Researcher: A phenylalanine on a target helix sits amid the site, near two tryptophans and several arginines. The target is a DUF1990 domain-containing protein from Micrococcales, and the minibinder has 70 residues.

Target sequence: MSQSARIYRPDLPEDDFEWALPVDPDDFETIQTLPQRTVGSVWRPIRMALIKEDEGAPVMRRADMPWLGRHVLVLRDEAIEVVGPLLRPHGELLPLVCDYARLMLFSAPLIAGVLDEERSKTVRFRAGGIMSLTEPVFRVEALGSSQVFKLAEMPRGSLYLRAELVEAILATGMTSGTNFKAVFEG

Starting binder: MDQREISKEQKEKIKKLRDKLEDAKNEDEAEALTRALLREVFKAFKIKKNFKFGNYKDAIDFLEDHNLKI

Predicted complex (target, then binder):
């Protein structure tokens, strides 16, 4: 099996790492609609909380890539300089505001024509929208040079990353707080 | 802890997150909102963490089990 055909998505690790969320719940919408924002919009950095502990739980481990969700990646401090260059050719690194750390958010472009919906296994809402891609099937030949992308069919959904990029990111050793799960083998 | 002790601001934030979760367009969006919702609920009611994150069904079940109407 060719590793170039393997596709991953971000996945939450089992260990308790620091994670992030917008201080204002309305900013979830702002993040969820990237890159669907109007051309020419000025990015206003979003204020983030970096979550270091929960009630009654041990203090969380330091994250280089604090978890927000499967739809973006968050880079912290040194990871911005080490992982950031691997991502920047493939999307946008957008500054965030945080009292405890330098954070940047990575947003990938939407691409169309790469999801084979007919061969994919999906769970749908009653209205017909895709709730979950449980077994995605990709048209690998349609990916071109794209290394990380979101699906036009699920513009508010997960990032997907090709194996070459994932392996490079993991090789930095600066991925604590984010895992990558293989979800398709070509 | 008595659920009636939470502040109006906490109750409003929890309700906003629950409404957003109910309107989520897919499981990926729901996962992020579920983590945010559970954190606000745990803070507001000073409840020790006892759920695995990333499962919005657990968040709904938790709210129902504690009779939380936000």
């Amino acid at each position: 099996m060719s590793q170039s055909a393997r596709i991953y998505r971000p996945d939450l690790p089992e260990d308790d790492f620091e994670w992030a969320l917008p201080v204002d719940p309305d900013d979830f919408e702002t993040i969820q609609t990237l890159p669907q924002r109007t051309v020419g919009s000025v990015w206003r950095p979003i204020r983030m909380a970096l979550i270091k502990e929960d009630e009654g739980a041990p203090v969380m481990r330091r994250a280089d890539m604090p978890w927000l969700g499967r739809h973006v990646l968050v880079l912290r401090d040194e990871a911005i300089e080490v992982v950031g260059p691997l991502l920047r050719p493939h999307g946008e690194l957008l500054p965030l505001v945080c009292d405890y750390a330098r954070l940047m958010l990575f947003s990938a472009p939407l691409i169309a024509g790469v999801l084979d919906e007919e061969r994919s296994k999906t769970v749908r809402f009653r209205a017909g929208g895709i709730m979950s891609l449980t077994e995605p099937v990709f048209r690998v030949e349609a990916l071109g040079s794209s290394q990380v992308f979101k699906l036009a069919e699920m513009p508010r959904g997960s990032l997907y990353l090709r194996a070459e990029l994932v392996e490079a990111i993991l090789a930095t050793g600066m991925t604590s707080g984010t895992n990558f799960k293989a979800v398709f083998e070509g | 802890m008595d659920q009636r002790e939470i502040s109006k601001e906490q109750k409003e934030k929890i309700k906003k997150l629950r409404d957003k979760l109910e309107d989520a367009k897919n499981e990926d969006e729901a996962e992020a909102l579920t983590r945010a919702l559970l954190r606000e609920v745990f803070k507001a009611f000073k409840i020790k963490k006892n759920f695995k994150f990333g499962n919005y069904k657990d968040a709904i079940d938790f709210l129902e089990d504690h009779n939380l109407k936000i």

Modeller: That phenylalanine is target F28, which both the binder's first and second helices touch. Every structure and outcome here is a computed prediction, with no experimental measurement behind it.

Researcher: What does E29W do? Binder E29, in helix 2, touches target Q32 and forms a salt bridge with R156, but lies near the target's own E29.

Modeller: It is expected to hurt. The tryptophan contacts target F28 and hydrogen-bonds to Q32, but losing the salt bridge probably outweighs these gains and any relief from repulsion.

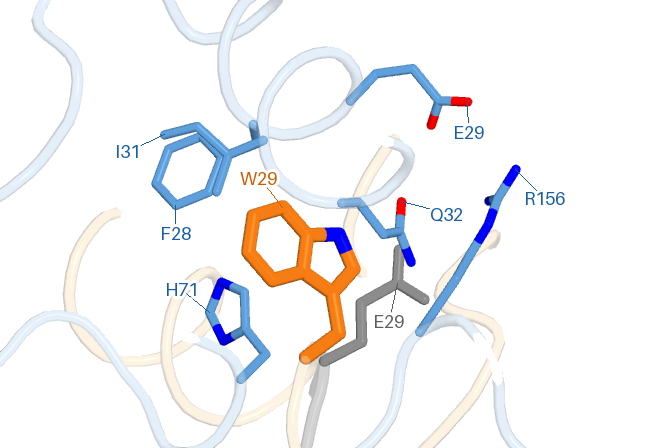
E29W near target F28, E29, Q32 and R156, with the old side chain gray, the new one orange and target residues blue. Here and below, any dashes link polar atoms that lie close in one sampled model; only those that persist from model to model count as bonds in the text.

Researcher: And K20N/N26K/K49R? Binder K20, in helix 1, rests on target P25 and pairs with D26. In the loops, N26 touches target M131 and M154, while K49 grazes D54 and E55.

Modeller: Predicted affinity falls sharply. The binder sits differently, and none of the new residues keeps a stable contact. The lost charge pair may contribute, but the mutations cannot be separated.

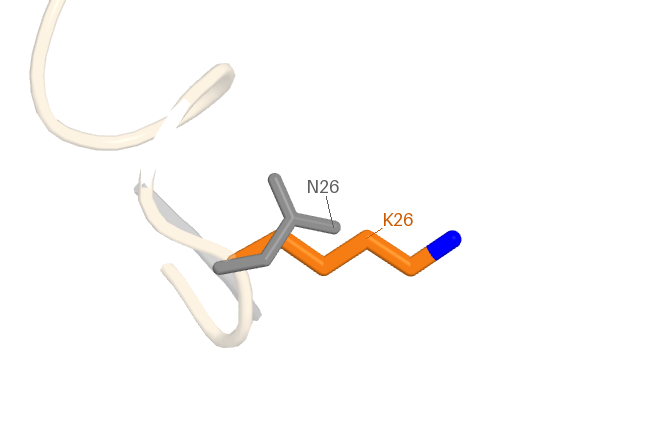
N26K with the binders superimposed and no target residues drawn.

Researcher: What about L17I, in helix 1, where the leucine lies against target P25 and F28?

Modeller: This is expected to hurt badly, and no reliable binding arrangement emerges. Isoleucine is just as hydrophobic but branches nearer the backbone, which may spoil the fit or weaken the helix.

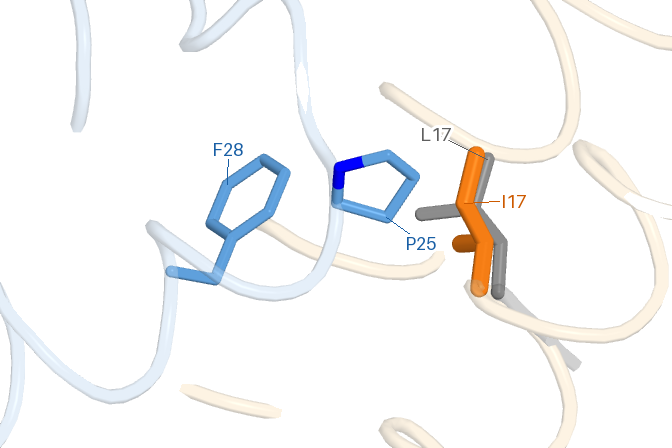
L17I overlaid beside target P25 and F28.

Researcher: How does A32I fare? This helix 2 alanine only brushes target F28, L68, G69 and H71.

Modeller: Predicted affinity rises, making this design the incumbent, the best so far and the base for further mutations. The isoleucine settles against target F28 and G69, apparently filling space that alanine leaves empty.

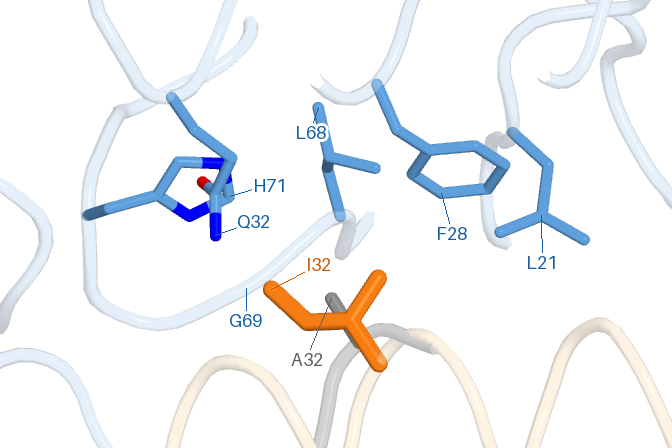
A32I among target L21, F28, L68, G69 and H71.

Researcher: What happens with K52Y, at a loop lysine that touches target D15?

Modeller: The mutation is expected to hurt. Tyrosine finds no lasting partner, and binder F53 also loses touch with target D15. A positive charge probably suits this acidic target loop better.

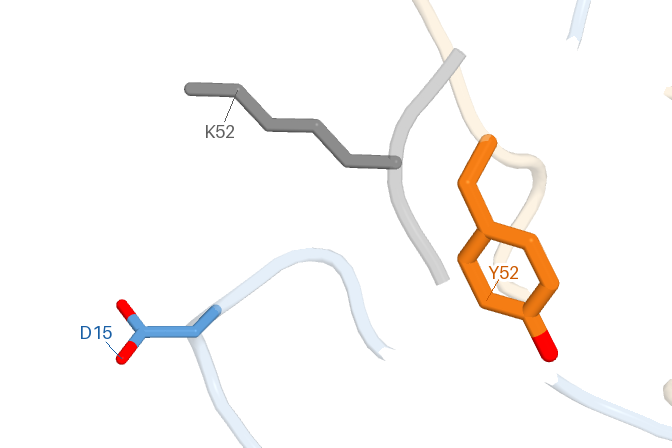
K52Y near target D15.

Researcher: And R35M, in helix 2? The arginine lies on target W19 and hydrogen-bonds to the backbone of L68.

Modeller: Predicted affinity holds about level, so the incumbent stays. Methionine touches target W19 and W67, but the hydrogen bond goes, as do several contacts of binder F53. Gains and losses seem to cancel.

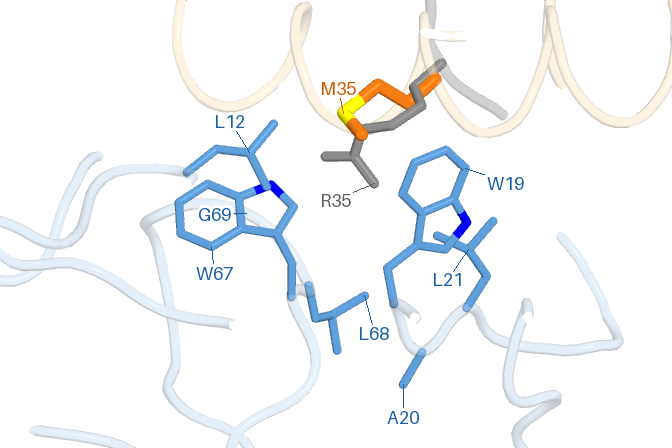
R35M near target W19, W67 and L68.

Researcher: What of E27D/E29F/R39P, all in helix 2? Binder E27 hydrogen-bonds to target S132 and, backbone to backbone, to M131. Binder E29 engages target Q32 and R156, and R39 rests on target W19 and I51.

Modeller: A steep fall in predicted affinity follows, with no dependable placement of the binder. Proline tends to break helices and phenylalanine cannot form a salt bridge, though neither is tested alone.

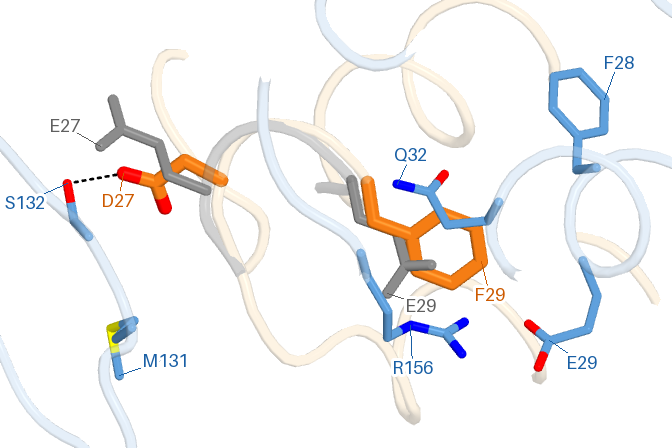
E29F and E27D near target F28, Q32, M131, S132 and R156.

Researcher: How about E29L alone, replacing the glutamate that hydrogen-bonds to target Q32 and pairs with R156?

Modeller: It is expected to hurt. Leucine keeps only a contact with target Q32, and binder N26 and E27 lose interactions with target M131. As with tryptophan, the missing negative charge is a likely cause.

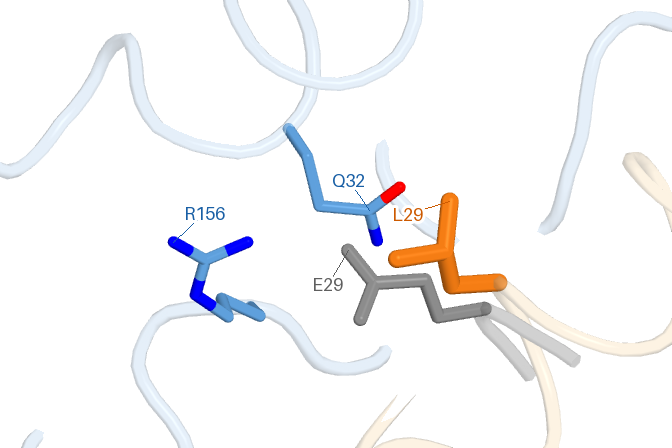
E29L beside target Q32 and R156.

Researcher: What does E27D/E31Q/R35M do? In helix 2, E27 holds target M131 and S132, E31 skims target L12 and W67, and R35 meets target W19 and the L68 backbone.

Modeller: Together they are expected to help, and this design becomes the incumbent. Binder D27 keeps the backbone bond to target M131, Q31 hydrogen-bonds to target W67, and M35 nestles against target L12, W19 and W67. Binder D28 also gains a salt bridge with target R9. Better coverage of the tryptophans may explain it, but R35M alone is neutral, and no single mutation can take the credit.

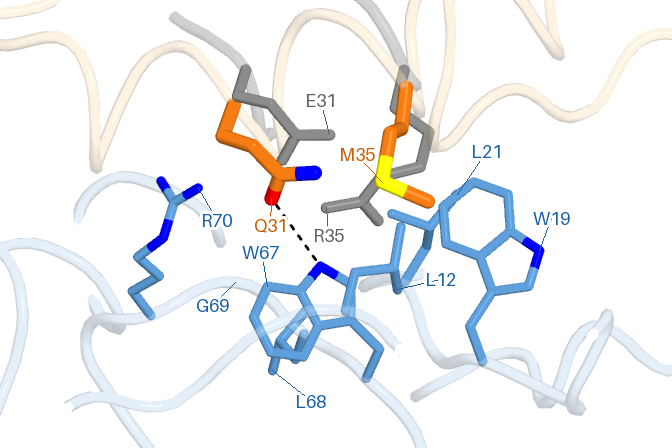
R35M and E31Q near target L12, W19, W67 and R70.

Researcher: And K25E, where a loop lysine lies against target R156?

Modeller: Predicted affinity is essentially unchanged, so the mutation is not kept. The glutamate does form a salt bridge with target R156. Perhaps it adds little because binder E29 already pairs with that arginine.

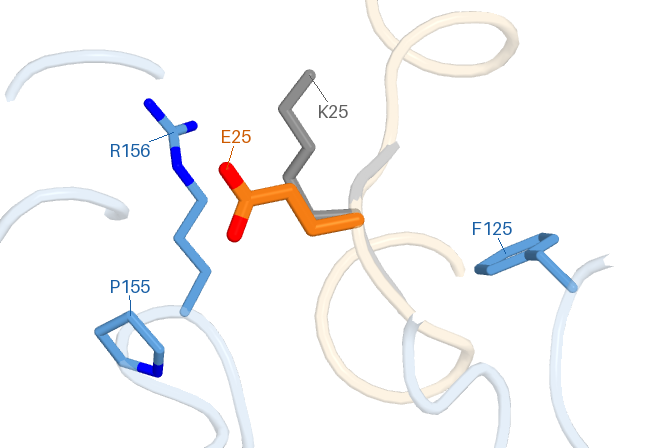
K25E near target F125, P155 and R156.

Researcher: What about D27E/Q31K/K52F? Binder D27 contacts target M131 and S132, and Q31 bonds to target W67. Binder K52 now touches target D16 and hydrogen-bonds to the E14 backbone.

Modeller: Predicted affinity falls a long way, and the binder has no convincing position. Glutamate at 27 is tolerated in earlier incumbents, so suspicion falls more on placing lysine near target R70 or removing it from the acidic loop.

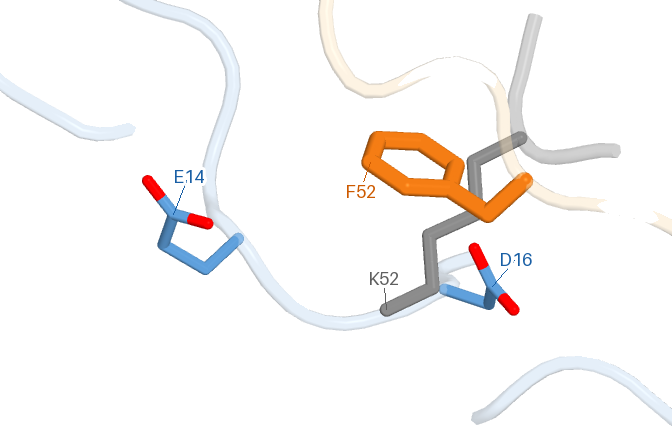
K52F overlaid near target E14 and D16.

Researcher: How does K20E/N26E/E29Q do? Binder K20 pairs with target D26, N26 lies on target M131 and M154, and E29 pairs with target R156.

Modeller: The combination is expected to hurt severely, leaving no trustworthy model of the complex. It removes two salt bridges and would put an acid beside target D26, plausible causes that remain entangled.

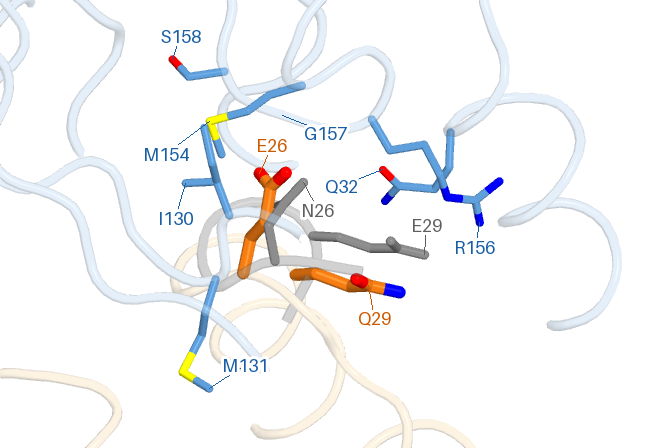
N26E and E29Q overlaid near target Q32, M131, M154 and R156.

Researcher: And L17F/D28G/E29Q? Binder L17 touches target P25 and F28. Binder D28, in helix 2, pairs with target R9 and R70 and bonds to the S158 backbone, while E29 meets target Q32 and R156.

Modeller: Predicted affinity falls. The binder shifts to another arrangement, with none of the three in steady contact. Removing both acids from an arginine-rich patch could be responsible, as could the bulkier ring at 17.

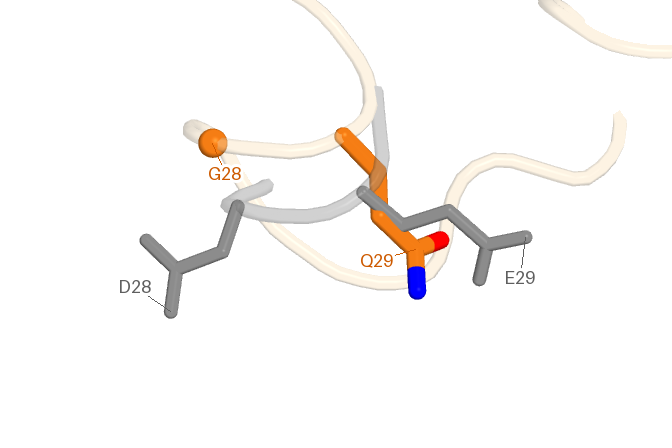
D28G and E29Q with the binders superimposed and no target residues drawn.

Researcher: What does K48P do, in a loop where the lysine just grazes target E55 and G56?

Modeller: It is expected to hurt. Proline makes no stable contact. Farther away, binder N26 and D28 gain hydrogen bonds to the target backbone but lose contacts, including the salt bridge to target R9. Local contacts do not explain that shift.

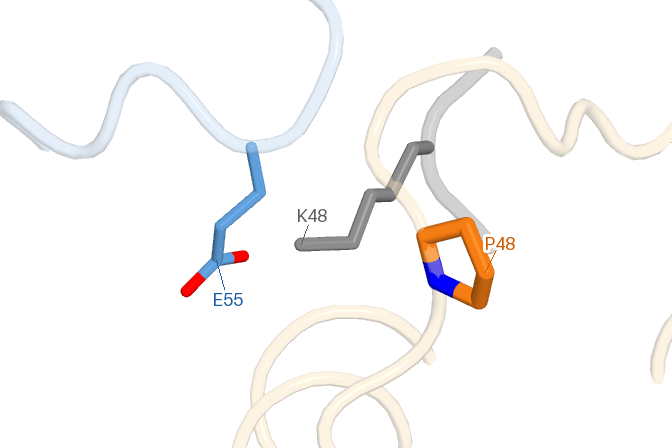
K48P near target E55.

Researcher: And K49I, at a loop lysine with no regular target partner?

Modeller: Predicted affinity falls here too. Isoleucine scarcely reaches target A57, while binder D28 loses its salt bridges with target R9 and R70. Those losses may matter, but their link to the mutation is unclear.

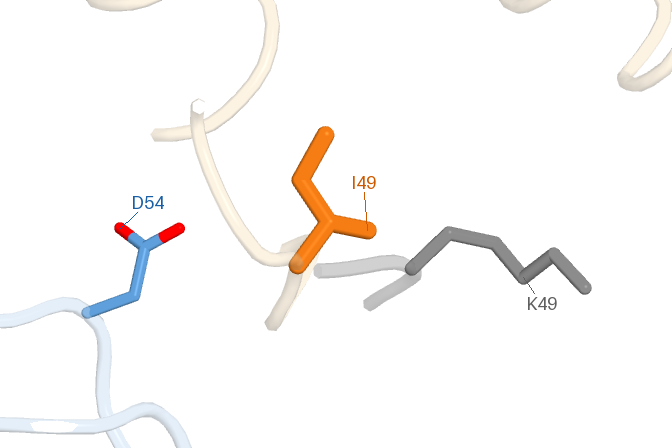
K49I near target D54.

Researcher: Which design is best overall?

Modeller: The one carrying E27D/E31Q/A32I/R35M. Its predicted affinity is far above the starting binder's, and its interface is modelled with confidence.

Final binder: MDQREISKEQKEKIKKLRDKLEDAKNDDEAQILTMALLREVFKAFKIKKNFKFGNYKDAIDFLEDHNLKI

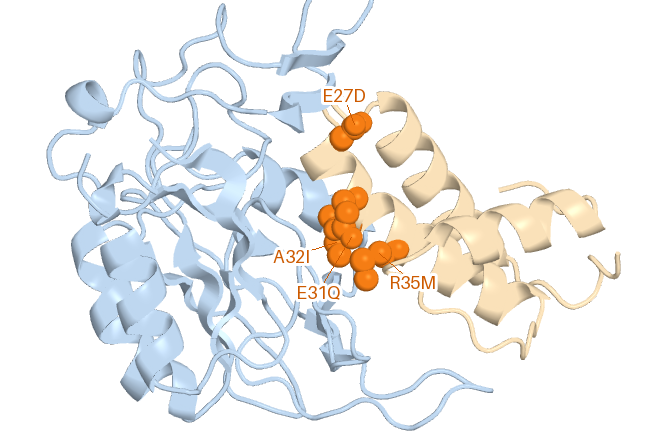
The final complex, with the target pale blue, the binder pale orange and side chains that differ from the start as orange spheres.

Researcher: What does this target want from a binder?

Modeller: The predictions favor a hydrophobic center with matched charges around it. Binder L17, I32, L33 and A36 surround target F28, with single mutations supporting leucine at 17 and isoleucine over alanine at 32. Binder Q31 and M35 cover target W67, and M35 and R39 cover W19, though Q31 and M35 are favored only as a set with D27, whose backbone bonds to target M131.

At the edges, the predictions favor acids at binder 28 and 29, facing target R9, R70 and R156, and lysines at binder 16, 20 and 52, facing target D26 and D16. Of these, only 29 and 52 are tested singly. They argue against hydrophobic replacements for binder E29 or K52, isoleucine at 17, and the loop changes K48P and K49I, even though those two lysines make little direct contact.